Nanobody variants against the PRD domain of the GlcA/glcB genes antiterminator

The nanobody covered a mostly helical surface, with adjoining loops, on the PRD domain of the GlcA/glcB genes antiterminator from Staphylococcus carnosus. Aromatic and aliphatic side chains lay there among histidines and charged residues. All structures and binding outcomes described here were predicted by a model, and none was measured.

Target sequence: LVEIADDNVLQTIIEAMDIITHADRTVVDKDLMVALTDHILFAYKRIKQHQFIKNPFLIETKQLYSESYQIAVSVIEHLNKLLDIEFPEDEIGFIALHIASSKDDLSLH

Starting nanobody: EVQLLESGGGEVQPGGSLRLSCAASGFTSGLILMSWYRQAPGKQREWVSTIFDGGIAIYAESVKGRFTISRDNAKNTLYLQMSSLRAEDTAVYYCATLDLNRVAPNPRDYYYWGQGTLVTVKP

Computed backbone of the complex, before any changes:
Amino acid sequence: LVEIADDNVLQTIIEAMDIITHADRTVVDKDLMVALTDHILFAYKRIKQHQFIKNPFLIETKQLYSESYQIAVSVIEHLNKLLDIEFPEDEIGFIALHIASSKDDLSLH
Amino acid sequence: EVQLLESGGGEVQPGGSLRLSCAASGFTSGLILMSWYRQAPGKQREWVSTIFDGGIAIYAESVKGRFTISRDNAKNTLYLQMSSLRAEDTAVYYCATLDLNRVAPNPRDYYYWGQGTLVTVKP
């Protein structure tokens, strides 16, 4: 049961990563995909256990990295539906920071 | 190896000024934000200020108007200019940054921390 649920969650996360690829010109590389997948899986487990984190950077992330935040929202809306959960904004903010950090790596051009 | 190394602490009279530095090394990508925290004896570690890679800075209310955070992206160095120092500013000051490539259940485990530099404001 746990293994089957973990496989379904992993597949759903992989499908949600396509939103990042289509919505952003950022080159999605293996390091970003691994980091986001691991982060989202741990966040899912936190939510299922009613363990909530604080993100002290949420307001600033929305203001400074608004495009990355909206991509994160789109990914999370997809996950919320398929996994029947609701990611809090504090978690979405960290996902947005992952996406924003990847854009900094690609800004070399 | 990733390192954050603080310097610039010392003893100062009330109303005085100090400038703290934090050299960051071993990071393979840019640092999306860097922060200062402080811990007075017997108290919990307290957020002081954060600066984002775009240069926008935010401050705890207790230091607003007295402290200025800045960064030199070419040197990967964080600064905290402290002025109008008070006895309650006495603490070990820590440089910190997020490591978004480390996934952990506790959000505080996302941070890299320096070893700290002591600031003492004499009574």

Numbering ran sequentially along each chain, without an antibody scheme. Each round mutated the template, meaning the best design so far, and was compared with it.

Round 1 changed Tyr110 to Phe in the binder's CDR3. The tyrosine had hydrogen bonded to target His39 and Arg46 and rested against His39. Predicted binding was essentially unchanged, and the template stayed. Without the hydroxyl, the ring lay against target His39 and Phe94 in a shifted pose. Binder Leu100 lost contacts while Leu33, Trp47 and Asp53 gained some, so the changes may have cancelled out.

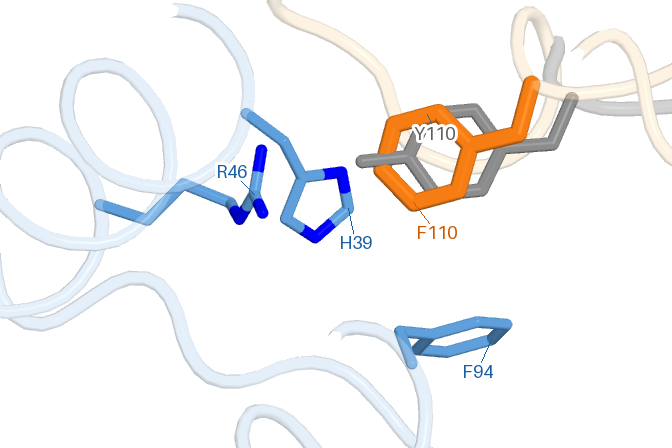
Tyr110 to Phe beside target His39, Arg46 and Phe94, with the old side chain gray, the new one orange and target residues blue. Each close-up shows one of several predicted models, with close polar atoms joined by dashes; the text goes by what most predictions agree on, which may be fewer bonds.

Round 2 combined Ile32 to Val in CDR1 with Leu98 to Trp in CDR3. Ile32 had touched target Tyr65, Ala100 and Ser101, and Leu98 had met Phe57 in a target loop. The variant ranked about the same and was not kept. Its placement on the target was too uncertain to explain the result.

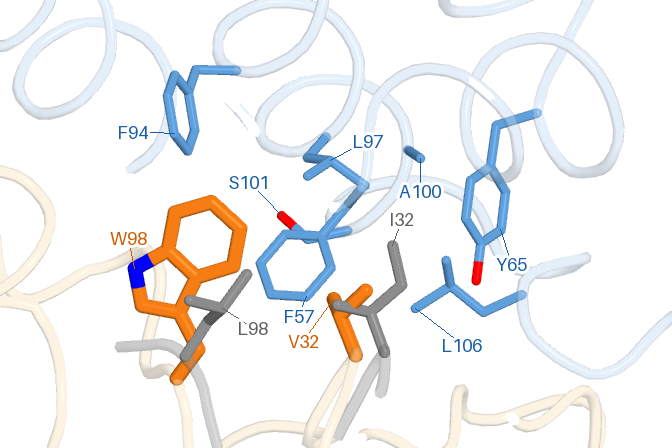
Ile32 to Val and Leu98 to Trp, with target residues including Phe57, Tyr65, Ala100 and Ser101.

Round 3 paired Asp53 to Gly in CDR2 with Tyr110 to Phe. Asp53 had only grazed target Tyr65, while Tyr110 had bonded to target His39 and Arg46. Predicted binding was probably reduced, and the template stood. No reliable pose emerged. Since Phe110 alone had been neutral, suspicion fell tentatively on the glycine, which can loosen a loop.

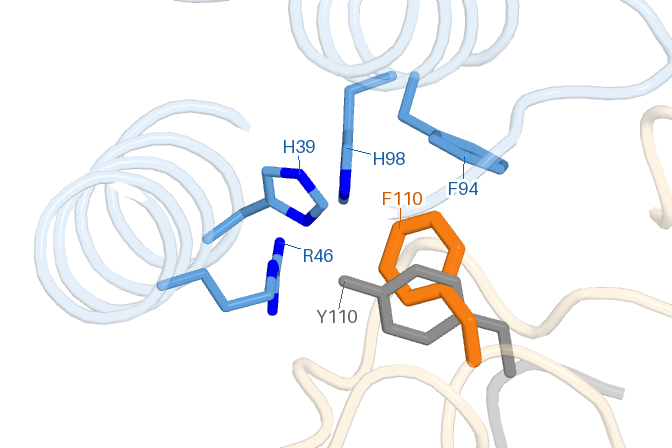
Tyr110 to Phe near target His39, Arg46, Phe94 and His98.

Round 4 introduced Thr50 to Ile in CDR2 and Leu100 to Trp in CDR3. Thr50 had touched target Phe57. Leu100 had nestled against Leu97 and His98 on a target helix, its backbone hydrogen bonded to His98. The pair was predicted to bind worse and was dropped. The model could not place it confidently. Either larger side chain might have crowded the interface.

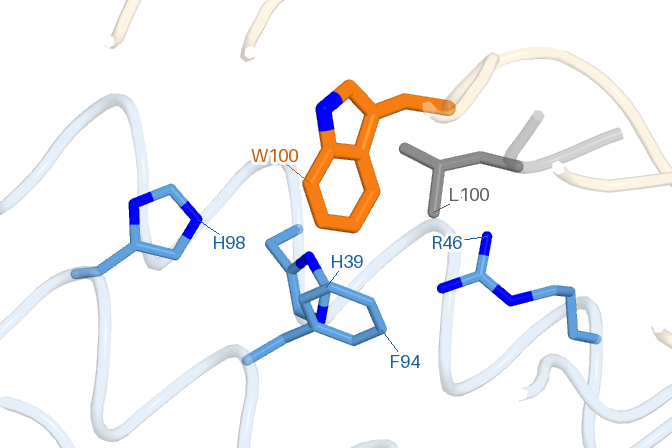
Leu100 to Trp with target His39, Arg46, Phe94 and His98, the old binder overlaid on the new pose.

Round 5 changed Ile58 to His in CDR2 and Val103 to Tyr in CDR3. Ile58 had lain against target Glu60, and Val103 against target Asp38 and Phe42. The variant ranked worse and was set aside. With no dependable pose, one could only suspect that a polar ring fitted poorly at one or both of these aliphatic positions.

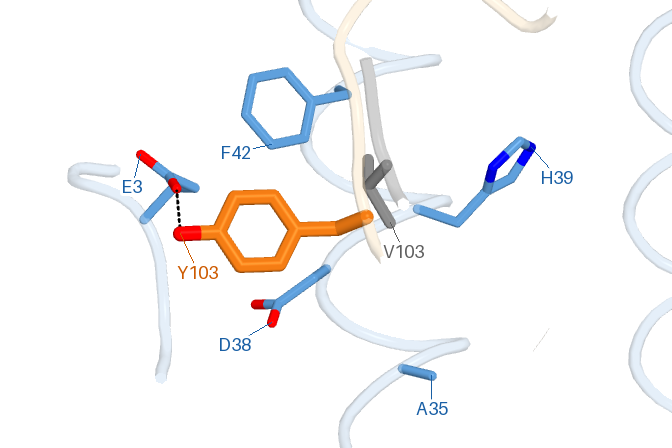
Val103 to Tyr among target residues including Asp38, His39 and Phe42.

Round 6 tried Asp53 to Ser with Tyr110 to Pro, replacing the aspartate that brushed target Tyr65 and the tyrosine bonded to target His39 and Arg46. Predicted binding was about level, so the template remained. The nanobody adopted a different pose, with Pro110 against target Ile53 and Ser53 just reaching target Ser101. The tyrosine's hydrogen bonds again appeared replaceable, although the binder moved without them.

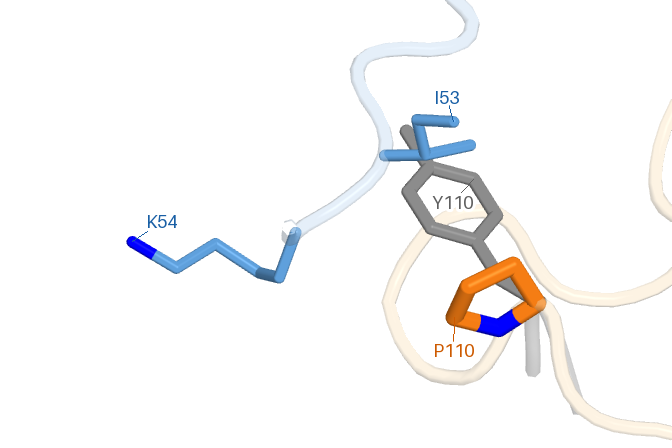
Tyr110 to Pro with target Ile53 and Lys54, the old binder overlaid on the new pose.

Round 7 combined Ile56 to Tyr in CDR2 with Tyr111 to Ile in CDR3. Ile56 had leaned on target Leu64, and Tyr111 had skimmed target Pro56 and Phe57. The mutations were predicted to destabilize the complex and were discarded. The pose was uncertain, so contacts could not show which was responsible.

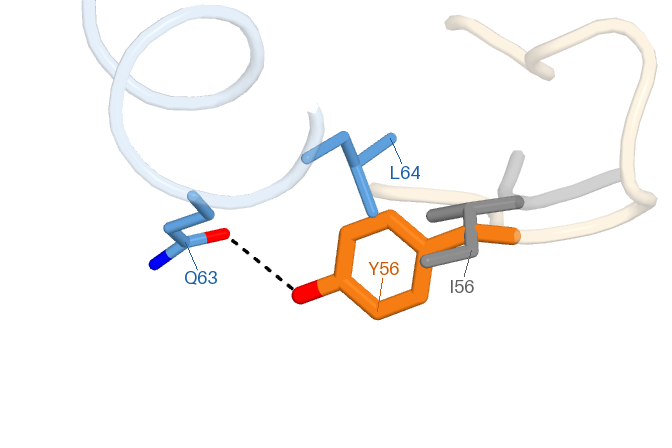
Ile56 to Tyr next to target Gln63 and Leu64.

Round 8 paired Asp53 to Ser with Pro105 to Tyr in CDR3. Asp53 had been at the edge of target Tyr65, and Pro105 had rested on target Phe42. Predicted binding improved, and this variant became the template. In a shifted pose, Ser53 hydrogen bonded to target Tyr65 through both backbone and side chain, and Tyr105 lay against target Phe42. Binder Val103 traded target Asp38 for Phe94, and binder Ala104 took over from Tyr110 in packing against target His39. Aromatic packing and the new bonds could both have helped, but neither mutation was isolated, and Ser53 had brought no gain alongside Pro110.

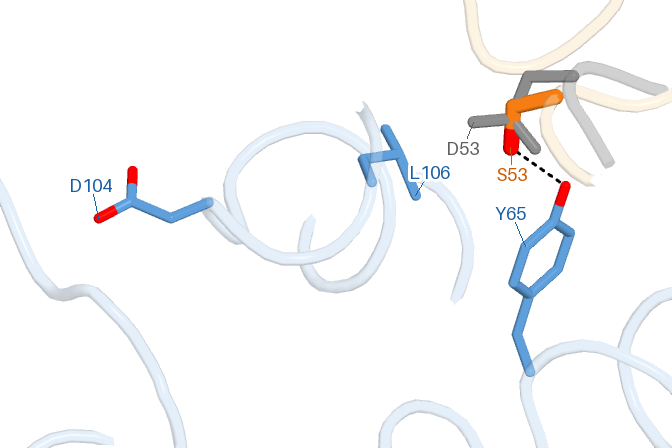
Asp53 to Ser with target Tyr65, Asp104 and Leu106.

Round 9 changed Ile32 to Tyr and Ser53 to Pro. Both old residues had hydrogen bonded to target Tyr65, Ile32 through its backbone, and Ile32 had also fitted against target Tyr65, Ala100 and Ser101. The variant ranked worse and was not carried forward. The pose shifted, leaving Tyr32 without a lasting contact and Pro53 only faintly touching target Ser101 and Asp105. Despite gains elsewhere, binder Phe52 lost target Glu60 and Leu64, and binder Ile56 also lost Leu64. Tyrosine's bulk or proline's inability to donate hydrogen bonds may have unseated this region.

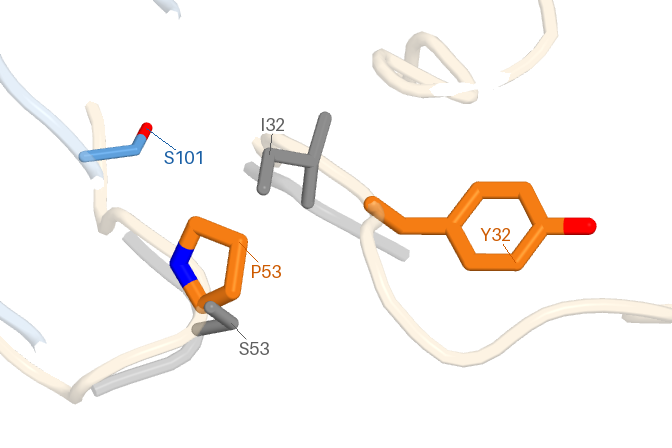
Ile32 to Tyr and Ser53 to Pro with target Ser101, the old binder overlaid on the new pose.

Round 10 tested Val103 to Tyr with Tyr111 to Phe. Val103 had sat against target His39 and Phe94, and Tyr111 had scarcely reached target Phe57. Predicted binding was reduced, and the template held. Tyr103 kept the valine's partners and added target Ile53, while Phe111 met target Phe57. Binder Thr50 and Tyr105 also gained contacts, but Ile32 lost its bond to target Tyr65 and its packing on Ser101, and binder Leu98 left target Phe57. Both variants carrying Tyr103 had now ranked worse, suggesting, without proof, that it was too large.

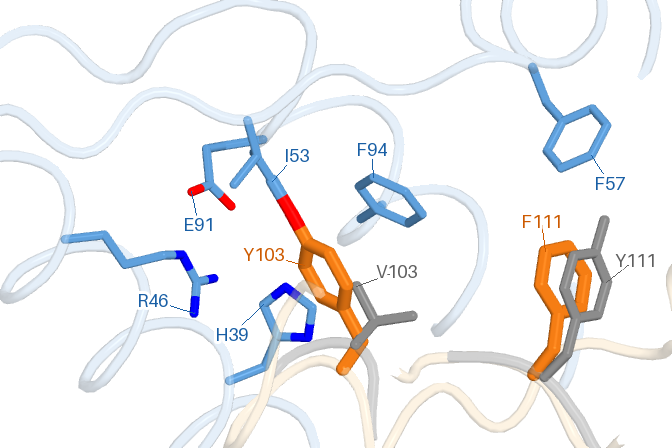
Val103 to Tyr and Tyr111 to Phe, with target residues including His39, Ile53, Phe57 and Phe94.

Round 11 combined Gly30 to Ser in CDR1 with Ile56 to Thr. Gly30 had made only glancing contact with target Ser101, and Ile56 had touched target Leu64. The variant was predicted to bind far better and became the template. Ser30 hydrogen bonded to the backbone of target Ser101, lay against target Asp104, and bonded to target Asp105 through both side chain and backbone. Thr56 retained the Leu64 contact. A small hydroxyl seemed well suited to this polar, acidic stretch of helix, although the gain belonged to the pair.

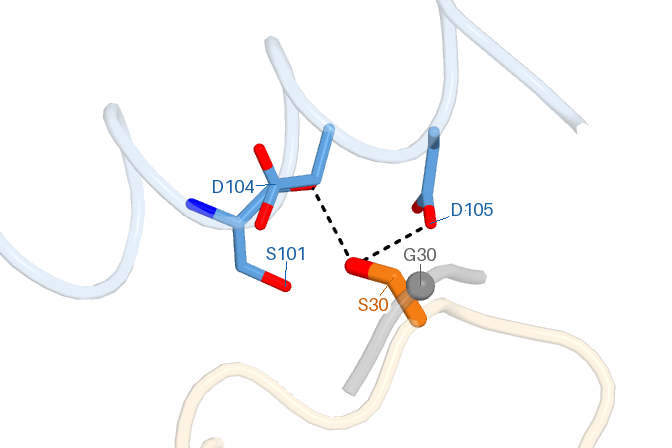
Gly30 to Ser beside target Ser101, Asp104 and Asp105.

Round 12 introduced Ile58 to Tyr and Leu100 to Phe. Ile58 had contacted target Glu60, and Leu100 had held target Leu97 and His98. The variant ranked far worse and was dropped. It gave no trustworthy pose. As in rounds 4 and 5, rings at these positions may have exceeded the available room, though neither position was tested alone.

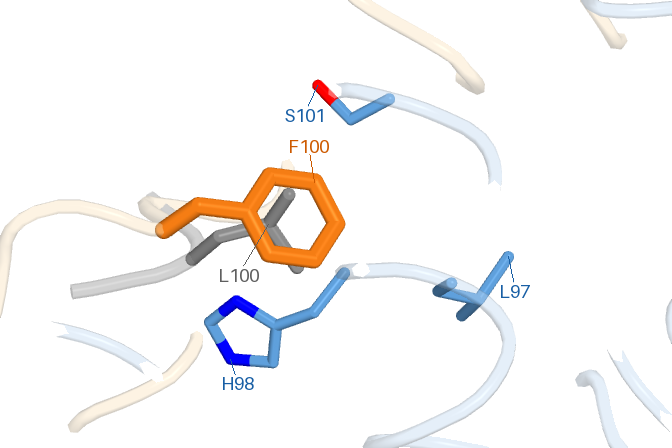
Leu100 to Phe near target Leu97, His98 and Ser101.

Round 13 changed only Tyr111 to Trp, where the tyrosine had grazed target Phe57. Predicted binding improved slightly, and the mutation joined the template. Trp111 settled against Phe57, and binder Ala104 gained contact with target Phe42. The larger ring probably closed a small gap. Phe111 had also reached Phe57 in round 10, where Tyr103 may have masked any benefit.

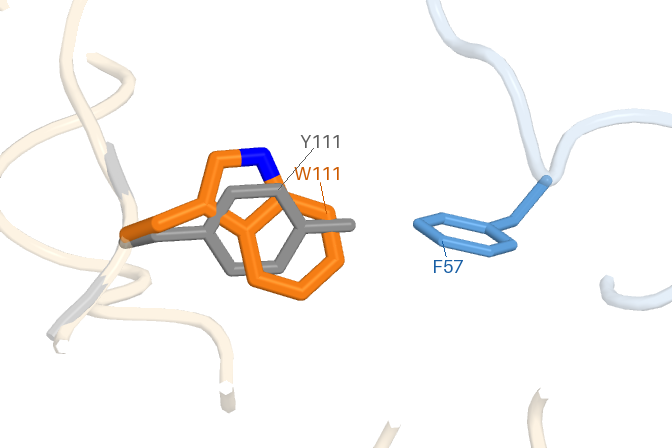
Tyr111 to Trp with target Phe57.

Round 14 paired Ser53 to Asp with Val103 to Ile. Ser53 had by then hydrogen bonded to target Asp104 as well as Tyr65, and Val103 had touched target His39 and Phe94. Predicted binding was about unchanged, and the template was retained. Ile103 kept the same partners. Asp53 still bonded to Tyr65 but brought its negative charge near target Asp104, and binder Ile32, Phe52 and Leu100 each lost some contact. The contacts did not explain why this cost so little.

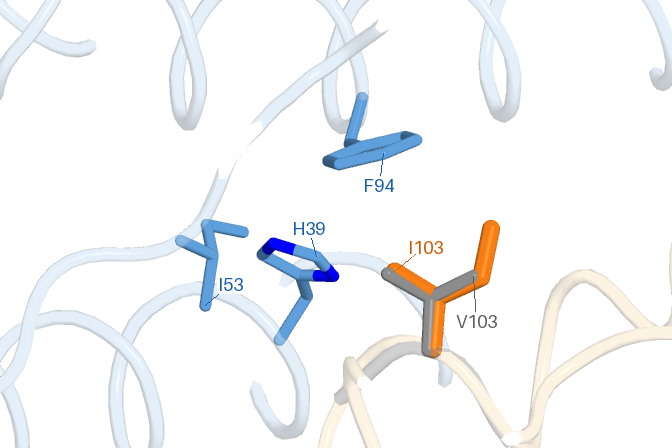
Val103 to Ile among target His39, Ile53 and Phe94.

The best design overall came from round 13 and carried Gly30 to Ser, Asp53 to Ser, Ile56 to Thr, Pro105 to Tyr and Tyr111 to Trp. It ranked far better than the start, and its interface was predicted with moderate confidence.

Final nanobody: EVQLLESGGGEVQPGGSLRLSCAASGFTSSLILMSWYRQAPGKQREWVSTIFSGGTAIYAESVKGRFTISRDNAKNTLYLQMSSLRAEDTAVYYCATLDLNRVAYNPRDYWYWGQGTLVTVKP

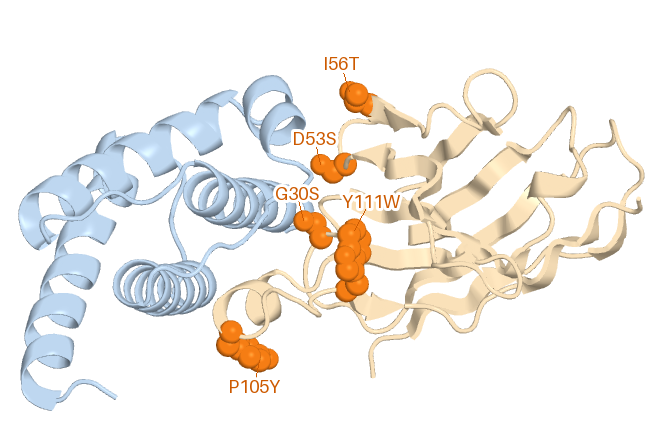
The whole final complex, with the target pale blue, the binder pale orange and side chains that differ from the start as orange spheres.

The predictions favored a binder that combined hydrophobic packing with small polar side chains. Target Phe57 was surrounded by binder Leu33, Thr50, Phe52, Leu98 and Trp111, with tryptophan slightly preferred to tyrosine at 111. Target Phe42 accommodated an aromatic ring at binder position 105. Aliphatic residues suited binder position 32 against target Tyr65, 58 against Glu60, 100 against Leu97 and His98, and 103 against His39 and Phe94. The largest predicted gain came with serine at 30, bonding to target Ser101 and Asp105, together with threonine at 56 against target Leu64. Serine at 53 bonded to target Tyr65 and Asp104, although aspartate was tolerated, and the hydroxyl of binder Tyr110 appeared dispensable.

The predictions argued against bulky rings at binder positions 32, 56, 58, 100 and 103, and against proline or, less surely, glycine at 53. Each of those cautions rested on paired mutations, so the partner could have contributed.